Nanobody substitutions against a KTSC domain-containing protein

Target, a KTSC domain-containing protein from Flavobacteriaceae: MRSILMLLLLFLASNNSFSQNYAIPLGTDKYLTCDELETLIVKKCELKYGWDDYELKSSFLEKIKLYSRHTSNFALVKMKDNDSYYVYCNISNDNFELFRVFIETGHNSGKLFNEYISPNKCDCK

Starting nanobody: QVQLQESGGGLVQAGDSLRLSCTTSGSTSRIKVVGWFRQAPGEEREFGASIVYNGKTHYADSVKGRFTISRDNAKNTVYLQMNSLKAEDTAVYYCAALVRLGSGSSDWYVYWGQGTQVTVSS

Co-folded model of the target and the binder:
């Protein structure tokens, strides 16, 4: 029974094949709640770019903030229907920079968010 | 350095089609995006369409469904196929190449072509 439980726990851990701990770039190996992760991103990362509602001109996005620490990229996104920020992790350097350049060259911000940011929602709770 | 040359502009009737070409030269391997922008007299330059190095495309709502951006890597050329042209499409069309310098840098450079005039008469 203990051996089967150990194997089951190892199997469950291995089934999170893309669940590298999102907080390691922030200096901890703990899994955080989304609120804790947001707080740590704001505390530890450099705010690189930000856009408010009048810049985004989107039906659903209110604010986007892009953070980085070393080579790791994060986004905090506020939507018009929610007072809380959604947290996005492990954004590739290409997607991070393409998103910024496309916003600033007049591309549709909602479509950009869905293409470059939305797929990287953090696996936080 | 990147150089861009637009071609294919001209005077056409409403409902006609035109194909614009943007040929890139120089350090083209660092180009991440090629885009088409347009500027009507007295207006700000506005985004039309773009194609990313990985083949993804983006369009302004005003041209979606009528314009198609495509690329021929063998010719270092990006095309803008413009169908169902309207008088409001009258503008100077500029090609732009978005280049990222350095592997860890957020520095982007935008290289612009000289522009090609498209005039759509009613």
């Amino acid at each position: 029974m203990r051996s089967i439980l150990m194997l089951l726990l190892l199997f469950l851990a291995s089934n999170n094949s893309f669940s590298q701990n999102y907080a390691i770039p922030l200096g901890t190996d703990k899994y955080l709640t989304c609120d804790e992760l947001e707080t740590l991103i704001v505390k530890k990362c450099e705010l690189k770019y930000g856009w408010d509602d009048y810049e985004l001109k989107s039906s659903f996005l209110e604010k986007i903030k892009l953070y980085s620490r070393h080579t790791s990229n994060f986004a905090l996104v506020k939507m018009k229907d929610n007072d809380s920020y959604y947290v996005y992790c492990n954004i590739s350097n290409d997607n991070f920079e393409l998103f910024r350049v496309f916003i600033e060259t007049g591309h549709n911000s909602g479509k950009l968010f869905n293409e470059y940011i939305s797929p990287n929602k953090c696996d936080c709770k | 350095q990147v150089q861009l040359q637009e071609s294919g502009g001209g005077l056409v009737q409403a409902g006609d089609s035109l194909r614009l070409s943007c040929t890139t030269s120089g350090s083209t391997s660092r180009i991440k995006v090629v885009g088409w922008f347009r500027q009507a007299p007295g207006e700000e330059r506005e985004f039309g369409a773009s194609i990313v190095y990985n083949g993804k495309t983006h369009y302004a709502d005003s041209v979606k469904g009528r314009f198609t951006i495509s690329r021929d890597n063998a010719k270092n050329t990006v095309y803008l196929q413009m169908n169902s042209l309207k008088a409001e499409d009258t503008a100077v069309y500029y090609c732009a190449a978005l280049v990222r310098l350095g592997s860890g840098s957020s520095d982007w450079y935008v290289y612009w072509g000289q522009g090609t005039q498209v005039t759509v008469s009613s």

The site is largely helical, running from target Asn93 to Tyr116, with Lys48, Ser68 and Asn73 on nearby strands. It mixes hydrophobic side chains with acidic and basic ones. Residues are numbered sequentially along each chain, without an antibody numbering scheme. All structures here are computed, and every statement about binding is derived from them rather than measured. Each variant is compared with its parent, the best design so far.

1. What does Trp108Tyr do in the binder's CDR3? Prediction: affinity is lower. Trp108 hydrogen-bonds to target Glu97 and lies against Glu97, Leu98 and Val101. The smaller ring may cover this patch less well, but the variant cannot be placed reliably, so its contacts are unknown. The starting design remains the parent.

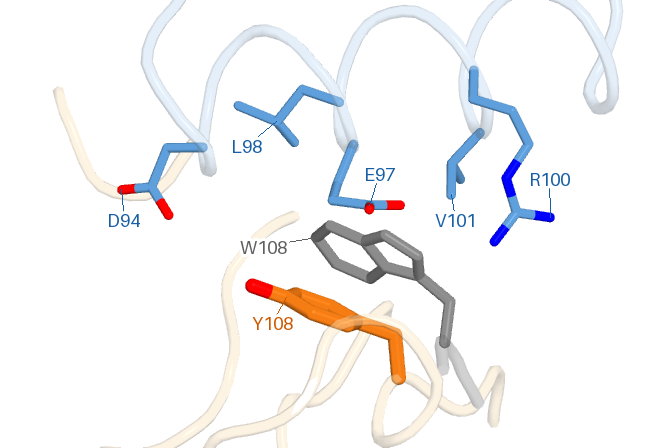
Trp108Tyr is overlaid on the parent's pose near target Glu97, Leu98 and Val101, with the old side chain gray, the new one orange and target residues blue. Only one of the repeated predictions is pictured each time, with dashes for its possible hydrogen bonds; the description keeps to bonds found in a majority of the models.

2. How does CDR2 respond to Ser50Pro? Prediction: the effect is strongly negative. Ser50 hydrogen-bonds to target His107, and the variant has no dependable binding geometry. Proline lacks the hydroxyl and constrains the backbone, either of which could be responsible. The parent stays.

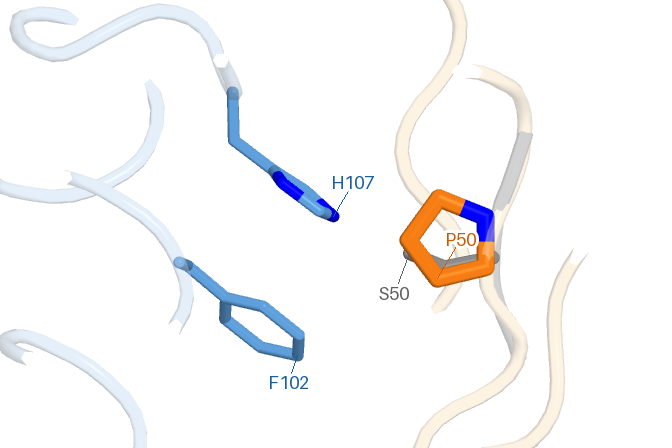
Ser50Pro is overlaid on the parent's pose beside target Phe102 and His107.

3. What follows from His58Tyr in CDR2 together with Val110Leu in CDR3? Prediction: affinity is higher. Like the histidine, Tyr58 meets target Phe102 and His107 and hydrogen-bonds to Tyr116, but it packs against Leu112 in place of Tyr116. Leu110 grazes target Thr105, where valine had no lasting contact. Elsewhere, binder Lys32 replaces Tyr53 as a partner of target Asp94, binder Trp108 trades target Val101 for Asp94, and binder Asp61 loses its salt bridge to target Lys111. Wider hydrophobic coverage may help, though neither substitution is isolated. Both carry forward.

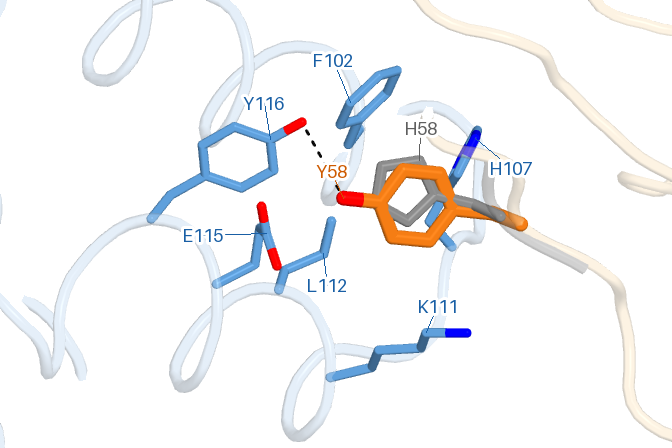
His58Tyr is shown with target Phe102, His107, Leu112 and Tyr116.

4. And if Val52Tyr in CDR2 accompanies Ser105Met in CDR3? Prediction: affinity is much lower. In the parent, Val52 rests on target Phe102, while Ser105 only brushes target Lys48, Tyr49, Glu97 and Arg100. Tyrosine might crowd Phe102, or methionine might suit those polar neighbours poorly. With no trustworthy model of the complex, the cause stays open. Neither is kept.

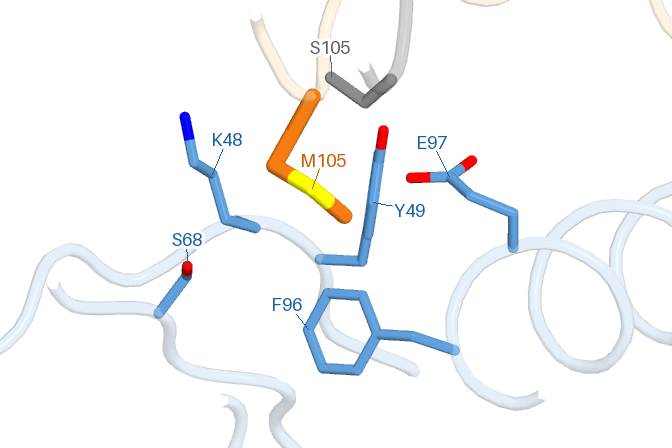
Ser105Met is shown with target Lys48, Tyr49, Phe96 and Glu97.

5. What about Ser105His on its own? Prediction: the effect is positive. Where serine made only glancing contacts, histidine hydrogen-bonds to target Asn73 and Glu97 and packs against Asn93, Phe96 and Glu97. Binder Ser103 gains a backbone hydrogen bond to target Asn93, although binder Lys56 loses its salt bridge to target Glu115. A ring with polar nitrogens seems to fill the space while satisfying its polar rim. This variant becomes the parent.

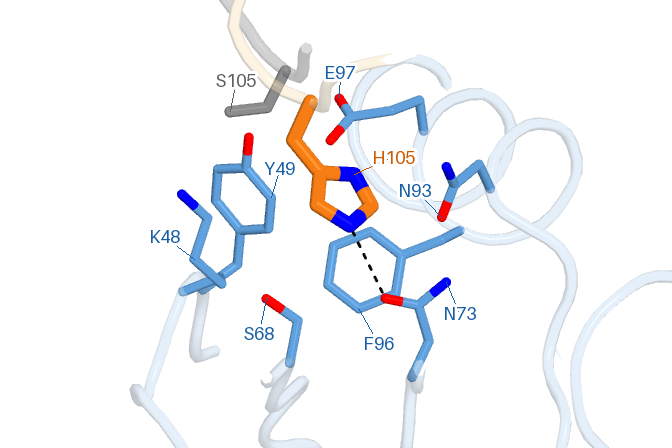
Ser105His is shown with target Asn73, Asn93, Phe96 and Glu97.

6. How do Ser50Pro and Tyr58Phe fare together in CDR2? Prediction: affinity is far lower. The pair removes the hydroxyls that bond to target His107 and Tyr116, respectively, and no reliable pose emerges. Proline alone was already very costly in an earlier parent, so little can be concluded about Phe58. Both are dropped.

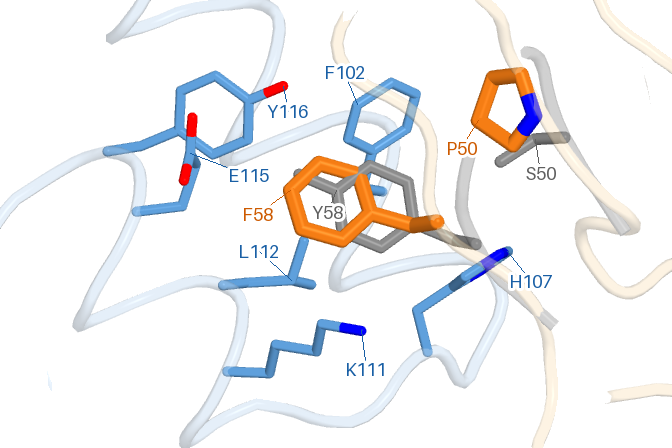
Ser50Pro and Tyr58Phe are shown with target Phe102, His107, Leu112 and Tyr116.

7. What comes of Leu98Tyr with Arg100Phe, both in CDR3? Prediction: a large negative effect. Binder Tyr98 keeps the leucine's contact with target Val101, adds packing against Glu97, and hydrogen-bonds to target Glu97 and Arg100. Binder Phe100, however, finds no steady partner, whereas the arginine formed a salt bridge with target Asp94. Binder Tyr53 regains its bond to Asp94, and binder Trp108 leaves target Leu98. The lost charge pair is a plausible cause, but burying the tyrosine hydroxyl could also cost something. The parent is retained.

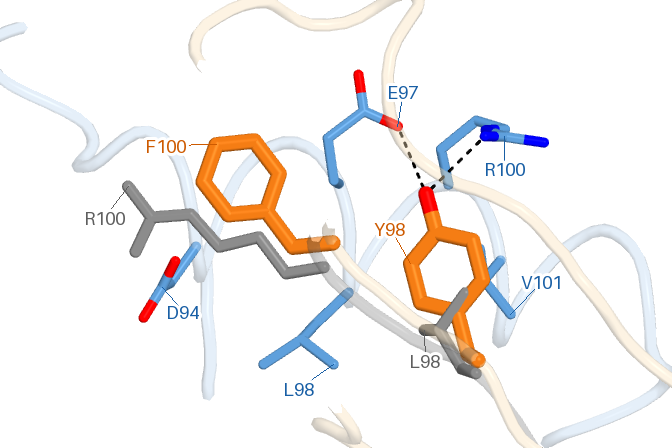
Leu98Tyr and Arg100Phe are shown with target Asp94, Glu97, Arg100 and Val101.

8. Where does Ser50Asp lead in CDR2? Prediction: affinity is lower. Aspartate preserves the hydrogen bond to target His107 and adds packing against it and Phe102. Meanwhile, binder Phe47 loses target Gly106, and binder Trp108 loses target Leu98. A larger, charged group may be hard to bury here, so the hydrogen bond alone appears insufficient. Ser50 stays.

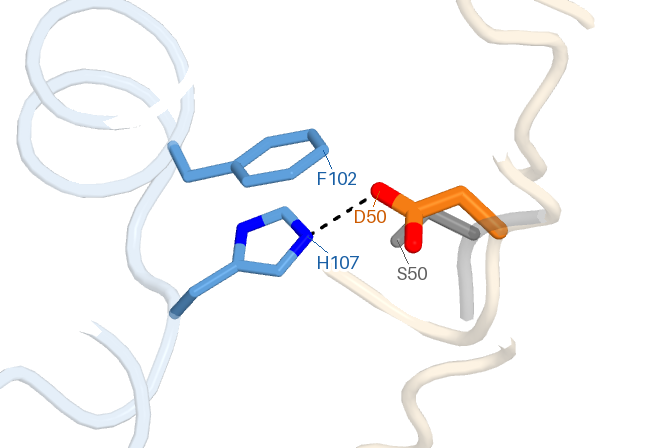
Ser50Asp is shown beside target Phe102 and His107.

9. What happens with Lys56His in CDR2 plus Arg100Thr in CDR3? Prediction: the effect is negative. His56 hydrogen-bonds to target Glu115, which the lysine was scarcely reaching. Thr100 gives up the salt bridge to target Asp94 and makes no persistent contact. Both variants that remove this arginine lose ground, which suggests the bridge matters, though each carries a second substitution. Neither change goes forward.

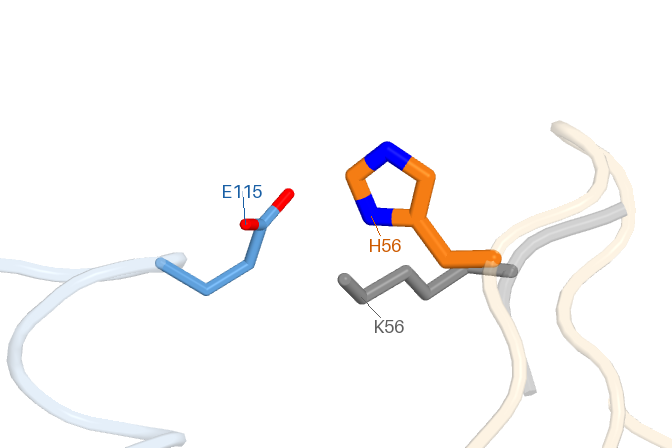
Lys56His is shown next to target Glu115.

10. How does Tyr58Lys compare in CDR2? Prediction: affinity is lower. Lys58 still contacts target Phe102 and His107, and both it and binder Lys56 form salt bridges with target Glu115. The tyrosine's packing against Leu112 and hydrogen bond to Tyr116 disappear, as does the backbone bond from binder Ser103 to target Asn93. The new charge pairs apparently do not repay the loss of the ring. Tyr58 remains.

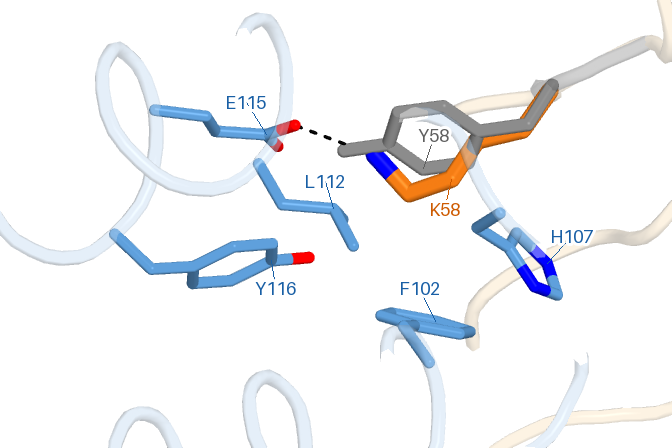
Tyr58Lys is shown with target Phe102, His107, Leu112, Glu115 and Tyr116.

11. What results from pairing Leu98Phe with Trp108Tyr in CDR3? Prediction: affinity is higher. Binder Phe98 spreads over target Glu97, Leu98 and Val101, where leucine touched only Val101. Tyr108 keeps the tryptophan's packing against target Asp94 and Glu97, exchanges Leu98 for Asn93, and hydrogen-bonds to both the side chain and backbone of Asp94. Binder His105 gains a bond to target Asn93, and binder Leu110 settles against target Val101. Trp108Tyr alone was unfavorable in the starting design, so context seems to matter: Phe98 may cover the hydrophobic patch the tryptophan vacates, though the intervening substitutions could also contribute. The pair enters the parent.

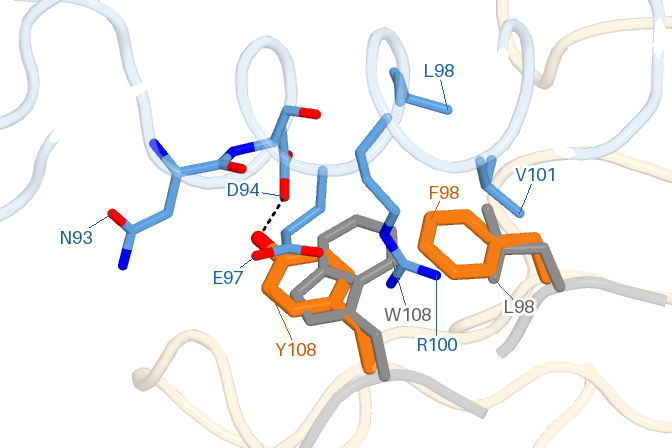
Leu98Phe and Trp108Tyr are shown with target Asn93, Asp94, Glu97, Leu98 and Val101.

12. What does Tyr108Gln bring to this arrangement? Prediction: the effect is negative. Glutamine packs against and hydrogen-bonds to target Glu97, but loses the tyrosine's contacts with Asn93 and Asp94. Binder Leu110 also parts from target Val101. A flexible amide probably cannot match the ring's surface and reach. Tyr108 is kept.

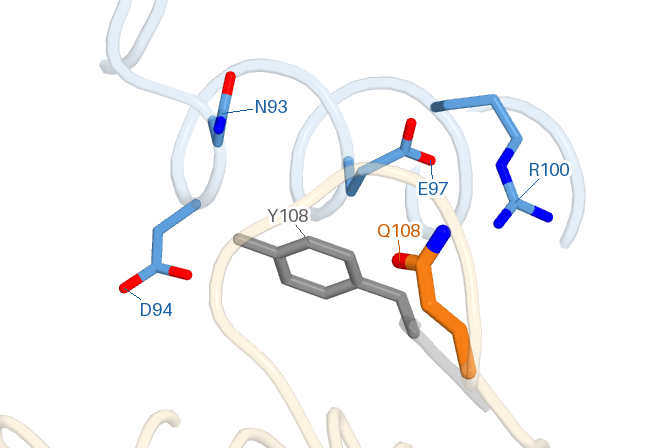
Tyr108Gln is shown with target Asn93, Asp94 and Glu97.

13. What is the effect of Ser103Asn in CDR3? Prediction: affinity is essentially unchanged. Both residues make a backbone hydrogen bond to target Asn93, which probably explains why the side chain matters little here. The parent keeps its serine.

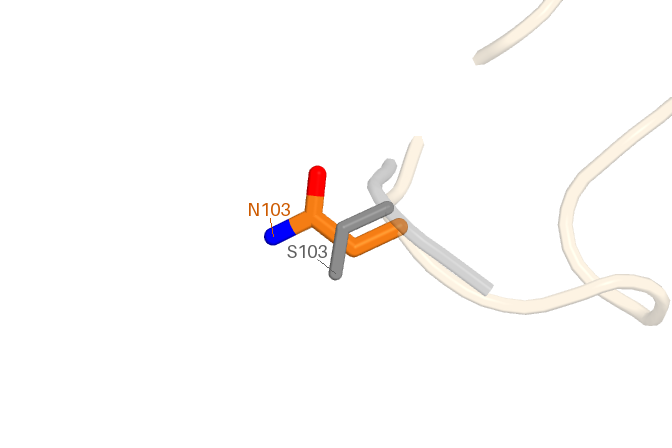
Ser103Asn is shown with no target residue near enough to be drawn.

14. How does Tyr58Thr play out in CDR2? Prediction: affinity is lower. Tyrosine lies against target Phe102, His107 and Leu112, while threonine just skims His107. The short side chain presumably leaves this surface uncovered, and it is not adopted.

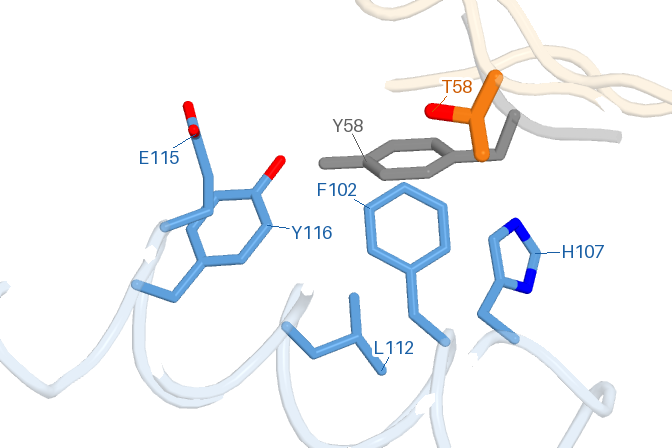
Tyr58Thr is shown with target Phe102, His107 and Leu112.

15. What of Val52Ile combined with Tyr58Met, both in CDR2? Prediction: a negative effect. Ile52 contacts target Phe102 just as valine does. Met58 retains target Phe102 and His107 but misses Leu112, as lysine and threonine did. That shared loss points toward position 58, although a cost from isoleucine cannot be excluded. The parent stands.

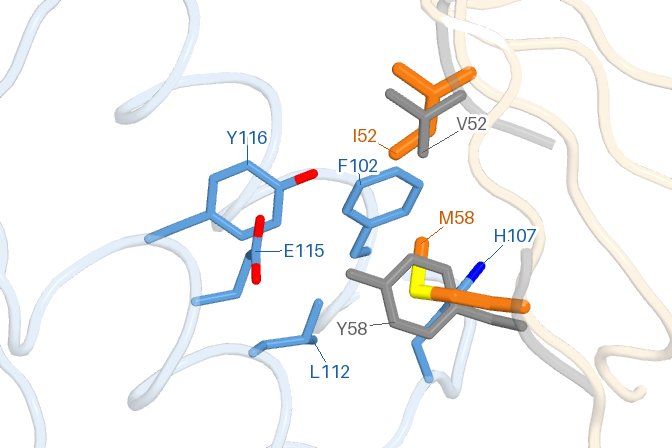
Val52Ile and Tyr58Met are shown with target Phe102, His107 and Leu112.

The best design overall is variant 11, carrying His58Tyr, Leu98Phe, Ser105His, Trp108Tyr and Val110Leu. Its predicted affinity is far higher than the starting design's, and its interface is modelled with confidence.

Final nanobody: QVQLQESGGGLVQAGDSLRLSCTTSGSTSRIKVVGWFRQAPGEEREFGASIVYNGKTYYADSVKGRFTISRDNAKNTVYLQMNSLKAEDTAVYYCAAFVRLGSGHSDYYLYWGQGTQVTVSS

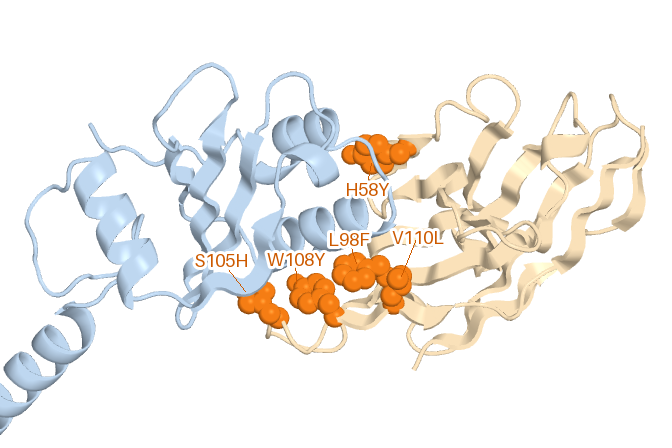
The final complex has the target in pale blue, the binder in pale orange, and side chains that differ from the start as orange spheres.

What does this target want from a binder? Around target Phe102, His107 and Leu112, the predictions favor a broad aromatic side chain, tyrosine, at binder position 58 and a small, neutral hydrogen-bonding serine at 50. Binder Val33, Phe47 and Val52 supply the surrounding packing.

Along target Asn93 to Val101, they favor rings in CDR3: histidine at 105 for the polar groups of Asn73, Asn93 and Glu97, and phenylalanine at 98 on the hydrophobic patch, paired with tyrosine at 108 bonding to Asp94. Binder Lys32 and Arg100 offer positive charge to that aspartate, binder Leu110 adds packing on target Val101, and position 103 accepts serine or asparagine.

The predictions argue against proline or aspartate at binder position 50, against giving up the ring at 58 or 108, and against Tyr108 in the otherwise unchanged starting design. More tentatively, since these changes come only in pairs, they discourage removing binder Arg100 or enlarging Val52. Several variants gain a hydrogen bond or salt bridge and still have lower predicted affinity, so each new contact must be weighed against those it displaces.